# Nanobody substitutions against an XRE-family transcriptional regulator

The target is a transcriptional regulator with an XRE-family HTH domain, from Streptomycetaceae.

Target sequence: MSNIRLSREVVERHARRSGDTSNRLISARTGIHEATLSHLFSGRRSPSLEVALLISNAYGTTVNELLQNAA

Starting nanobody, numbered sequentially like the target: EVQLVESGGGLVQAGGSLGLSCSASGLSSPFLVMGWYRQAPGKQREFVARINIYGYTYYADTVKGRFTISRDNAKNTVYLQMNSLKPEDTAVYYCSSISYTGGEYWGQGTLVTVSS

Backbone model:
């Protein structure tokens, strides 16, 4: 199973472009709870397809852009 | 085949209210996200509001406090209550949705005209 993670850098870049400068603002835009965002950004949790779709829809990007392999 | 059908558009005086609805068919499970966009003549389509399956809402700054989005997951239907309407709200309003598999769907649009 691949070790897929959410790219914090990519998400935060899109968030800054949209004015979302905190996890609270990202949570409001995406509908993902702040605690879940924290775990995803730290790399402790892999994103589900649902999570990836919520983020990609909120920022107008693709699921593939948001993901990275963890080493 | 997934189909989105908007209804509720029409002519309304400035300061008035109008409710839009959008019913989805052709998918047995609720959509992950449903929402509304609008396009005024000669302008680019712009985001209005969205609501996810868990009830989280997000609004464009231009409609906050005036518009309310809601959904009925059992009917796979999204609603937009528009209050305190202004002439600049005049546009074709499009329903949009995203399935759990990432499919993106759009309605044909319903015209809202706000007269001064």
């Amino acid at each position: 199973m691949s070790n897929i993670r959410l790219s914090r850098e990519v998400v935060e870049r899109h968030a800054r472009r949209s004015g979302d400068t905190s996890n609270r603002l990202i949570s409001a835009r995406t509908g993902i709870h702040e605690a879940t965002l924290s775990h995803l950004f730290s790399g402790r949790r892999s994103p589900s397809l649902e999570v990836a779709l919520l983020i990609s829809n909120a920022y107008g990007t693709t699921v593939n852009e948001l993901l990275q392999n963890a080493a | 085949e997934v189909q989105l059908v908007e209804s509720g558009g029409g002519l309304v005086q400035a300061g008035g209210s109008l409710g839009l609805s959008c019913s989805a068919s052709g998918l047995s499970s609720p959509f992950l996200v449903m929402g509304w966009y609008r396009q005024a003549p000669g302008k680019q389509r712009e985001f209005v509001a969205r609501i996810n399956i868990y009830g989280y809402t997000y609004y464009a700054d231009t409609v906050k406090g005036r518009f309310t989005i809601s959904r009925d997951n059992a009917k796979n239907t999204v609603y937009l209550q528009m209050n305190s309407l202004k002439p600049e709200d005049t546009a074709v309003y499009y329903c949009s949705s995203i399935s759990y598999t990432g499919g993106e769907y759009w309605g044909q649009g319903t015209l809202v005209t706000v007269s001064s």

Every structure and binding outcome here comes from computation, not from experimental measurement.

## Y58G

The starting nanobody served as the template, the best design so far. Its CDR2 residue Y58 hydrogen-bonded to the target's helical R29 and rested against it. With Y58G, predicted binding weakened, and the substitution was dropped.

No reliable binding pose emerged. Glycine removes both the ring and its hydroxyl, so either loss could have mattered.

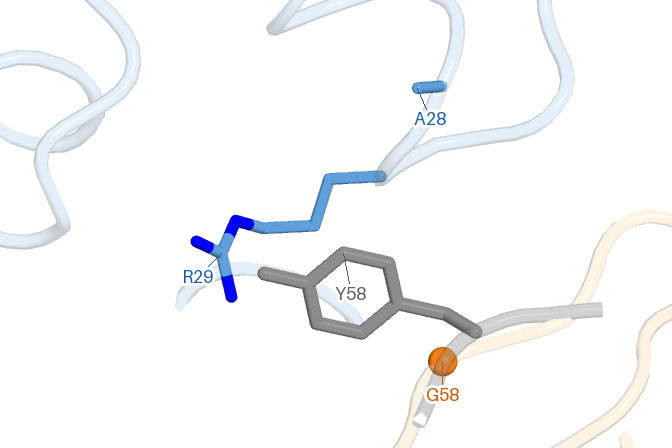
Y58G near target A28 and R29, with the old side chain gray, the new one orange and target residues blue. Only one of the repeated predictions is pictured each time, with dashes for its possible hydrogen bonds; some don't hold up in repeat predictions, and the text doesn't count them.

## Y54S

Y54, also in CDR2, lay against E50 on a target helix and hydrogen-bonded to it. If tested, Y54S would be expected to come out behind the template.

The candidate had no dependable placement. Serine keeps a hydroxyl, but probably holds it too close to the backbone to reach the glutamate.

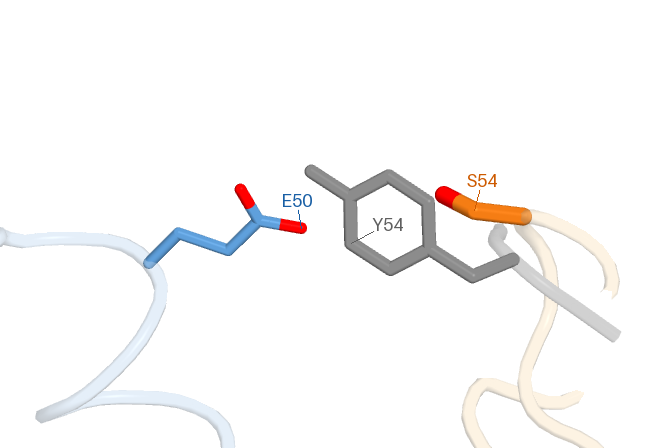
Y54S beside target E50.

## R50D

The binder's R50, in CDR2, hydrogen-bonded to the backbone of target R29 and touched A58. According to the prediction, R50D made the binder worse at holding the target.

Its position was unresolved. Arginine can donate hydrogen bonds to a backbone carbonyl from a long reach, which the short, negative aspartate cannot do.

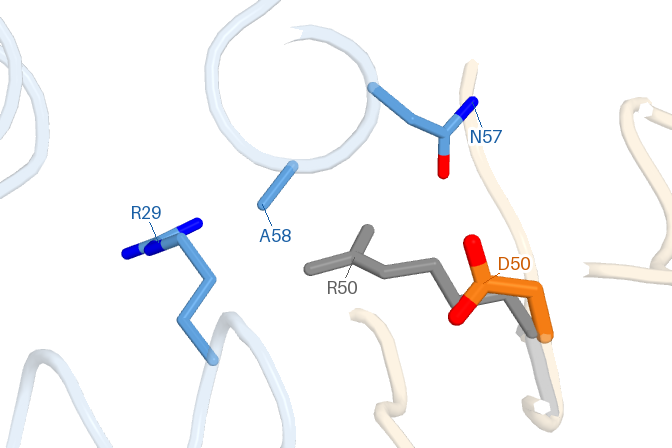
R50D overlaid on the template's pose, near target R29, N57 and A58.

## Y58E

Y58E replaced the tyrosine bonded to target R29 with an acid. The computed binding call was weaker than for the template.

A salt bridge to the arginine might seem attractive, but no convincing pose appeared. Opposite charge apparently could not make up for the ring.

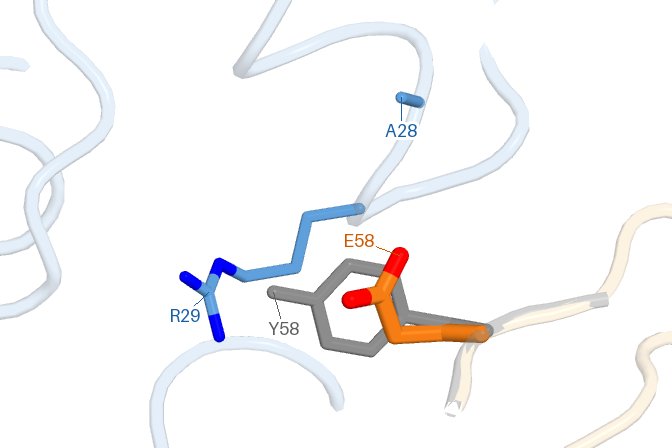
Y58E overlaid on the template's pose, near target A28 and R29.

## Y58Q

Y58Q offered target R29 a neutral amide in place of the tyrosine it had touched. This candidate was forecast to trail the template.

Its placement remained uncertain. Glutamine can form hydrogen bonds, so this result, together with glycine and glutamate, suggested that tyrosine's flat surface or reach mattered.

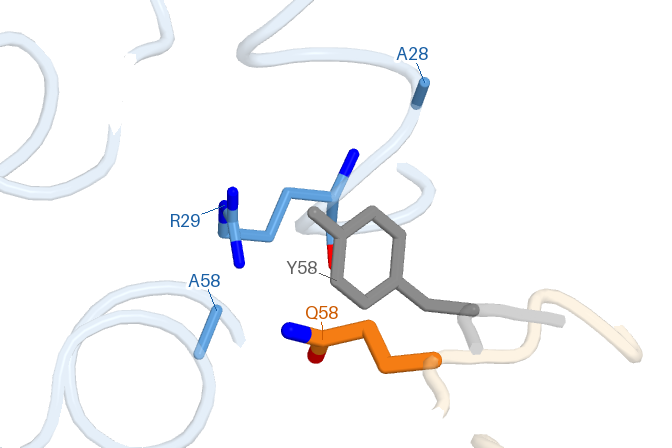
Y58Q with target A28, R29 and A58.

## R50S and Y56D

This candidate changed two CDR2 residues: R50, which met target R29 and A58, and Y56, which lay over the target's loop residue G31. The pair was predicted to loosen the binder's hold.

No trustworthy complex emerged. Both side chains became shorter and may have lost their reach, but the blame could not be divided.

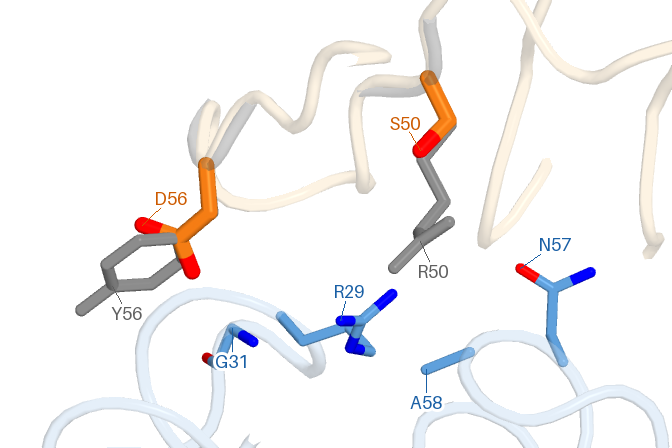
R50S and Y56D overlaid on the template's pose, near target R29, G31, N57 and A58.

## S99V

S99, in CDR3, only grazed the target's helical L53. For S99V, the modelled verdict was weaker binding.

The candidate lacked a settled pose, and so faint an original contact hardly explained why. Valine's branched side chain may have restricted the loop's shape.

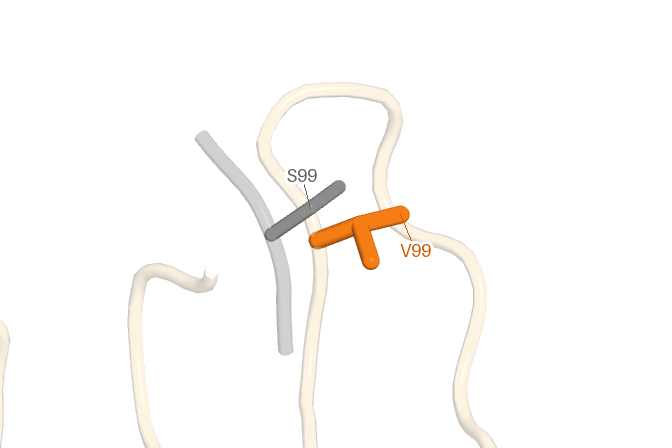
Close-up of S99V, with no target residue near enough to draw.

## G102N

G102, further along CDR3, also just brushed target L53. In a binding test, G102N would be expected to fall behind the template.

No clear arrangement was found. The loop may need glycine's backbone freedom here, or may lack room for a side chain.

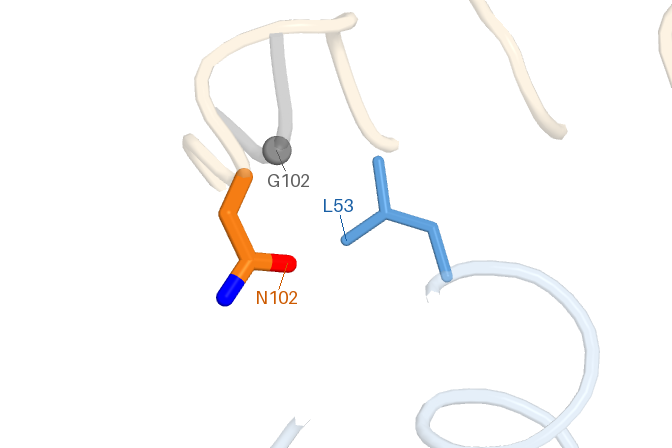
G102N near target L53.

## R50L

R50L put a hydrophobic residue where arginine had met target A58 and the R29 backbone. The prediction was a poorer grip.

The binder could not be placed with confidence. Leucine might suit an alanine neighbour, but its side chain cannot supply the hydrogen bond.

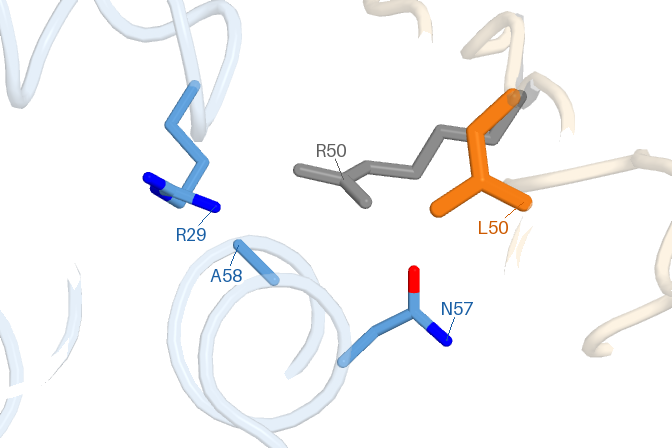
R50L overlaid on the template's pose, near target R29, N57 and A58.

## Y56W

Y56W enlarged the CDR2 ring that lay over target G31. Predicted binding improved, and this candidate became the template.

W56 kept the G31 contact and also reached H33 in the same target loop, although the binder's N52 lost its contact with target L54. Glycine leaves the backbone exposed, and the broader indole probably covered this patch more fully.

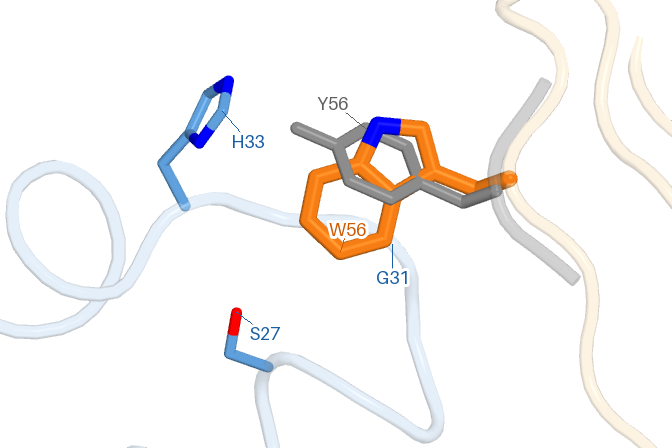
Y56W with target S27, G31 and H33.

## L32F and Y100Q

L32, in CDR1, nestled against E50, L53 and L54 on a target helix, while Y100, in CDR3, leaned on E50. Together, L32F and Y100Q were expected to land far behind the template.

No credible pose remained. Phenylalanine may have crowded a snug site, or glutamine may have given up useful ring packing, but neither was tried alone.

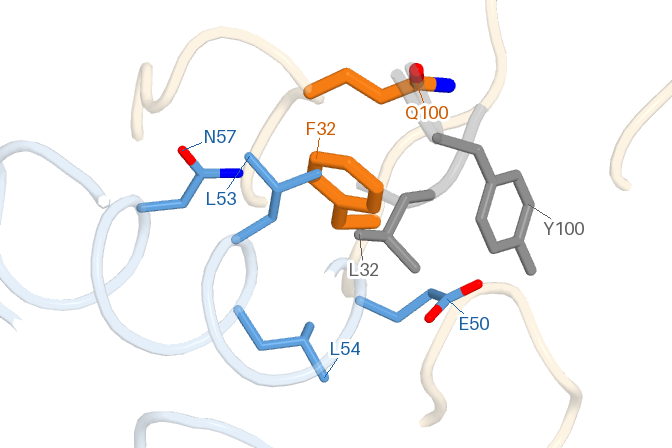
L32F and Y100Q with target E50, L53, L54 and N57.

## R50Y

R50Y swapped the arginine contacting target R29 and A58 for an aromatic residue. According to the prediction, the binder became far worse at holding the target.

Its placement was again unclear. Tyrosine can donate a hydrogen bond, but its rigid ring probably could not follow arginine's path to the backbone.

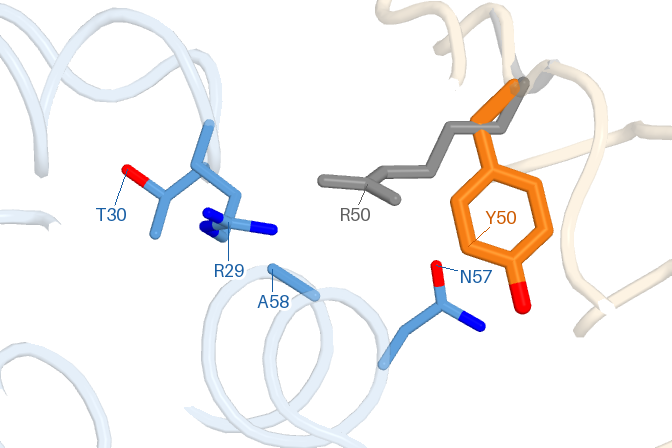
R50Y overlaid on the template's pose, near target R29, T30, N57 and A58.

## I98F and E104R

In CDR3, I98 touched the target's helical N57, while E104 had no consistent target contact. With I98F and E104R, computed binding improved greatly, and both substitutions entered the template.

F98 lay against L53 as well as N57, R104 lightly touched N57, and the binder's Y100 gained a hydrogen bond to target E50. The larger ring may have covered more of the helix, and the charge reversal may have suited a face bearing E50. Their separate contributions were unknown.

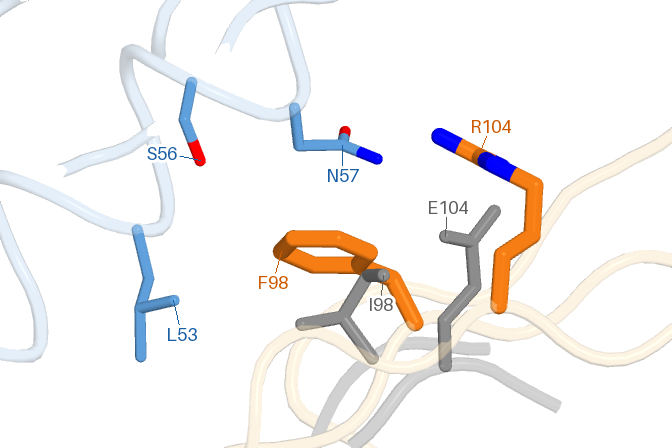
I98F and E104R with target L53, S56 and N57.

## G102Y

G102Y placed a large ring at the CDR3 glycine that skimmed target L53. If tested, it would be expected to finish far behind the template.

The prediction offered no firm pose. As with asparagine, crowding or lost backbone freedom was a plausible cause.

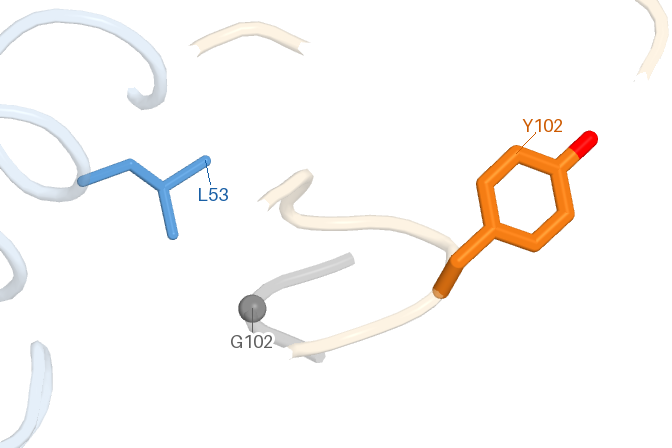
G102Y overlaid on the template's pose, near target L53.

## S99G

In this template, the binder's S99 made no lasting contact with the target. S99G was predicted to strengthen the hold, and it was carried forward.

G99 made only glancing contact with target L53, too little to explain the gain. Since valine had done worse than serine in an earlier template, the loop may prefer less bulk or more flexibility here.

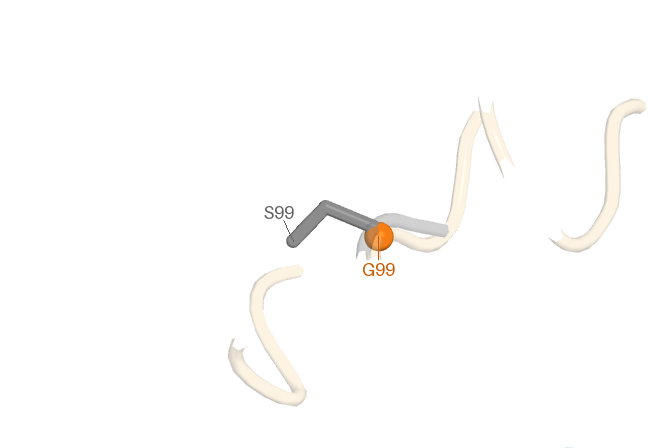
Close-up of S99G, with no target residue near enough to draw.

## R50Q and Y58D

The binder's R50 still met target A58 and the R29 backbone, while Y58 lay against A28 and R29 and hydrogen-bonded to the latter. For R50Q with Y58D, the computed call was far weaker binding, so the template stood.

No well-defined complex emerged. The pair probably undid the hold around R29, though the two effects could not be separated.

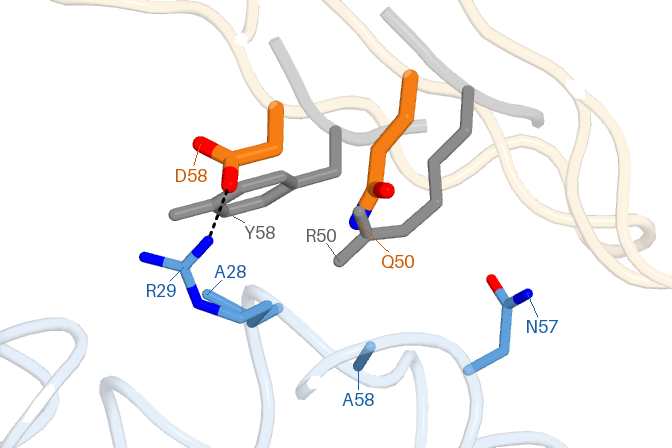
R50Q and Y58D with target A28, R29, N57 and A58.

## What this target wants from a binder

The best design carried Y56W, I98F, S99G and E104R. It was predicted to bind far better than the starting nanobody, with moderate confidence in its modelled interface.

Final sequence: EVQLVESGGGLVQAGGSLGLSCSASGLSSPFLVMGWYRQAPGKQREFVARINIYGWTYYADTVKGRFTISRDNAKNTVYLQMNSLKPEDTAVYYCSSFGYTGGRYWGQGTLVTVSS

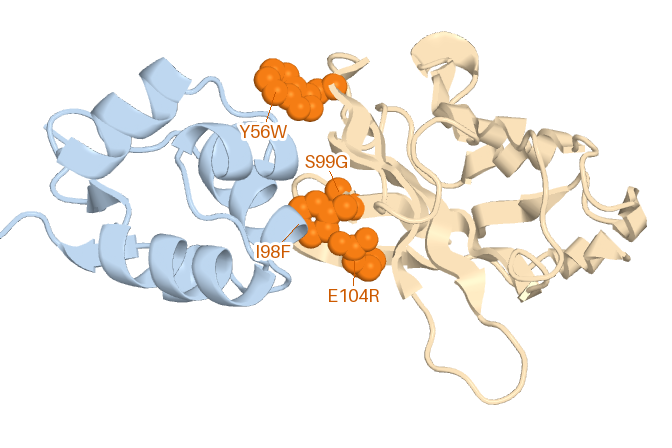
The final complex, with the target pale blue, the binder pale orange and the side chains changed from the start as orange spheres.

Around target R29, the predictions favored the binder's arginine at 50 for the backbone hydrogen bond and tyrosine at 58 for packing and bonding to the same residue. They also favored a broad tryptophan at binder position 56, covering the target's G31 and H33.

Along the helix bearing target E50, they favored hydrophobic packing with well-placed polar groups. In the final model, the binder's Y54 and Y100 hydrogen-bonded to E50, and its L32 met E50, L53 and L54. Binder F98 spanned target L53 and N57, while binder V33 touched N57 and R104 hydrogen-bonded to it. Support for F98 and R104 came only as a pair, as did that for keeping L32 and Y100.

Within CDR3, the predictions favored glycine at 99 and 102. They argued against adding bulk at those positions, replacing the binder's R50, or trading its interface tyrosines for smaller residues, even when a new charge looked complementary.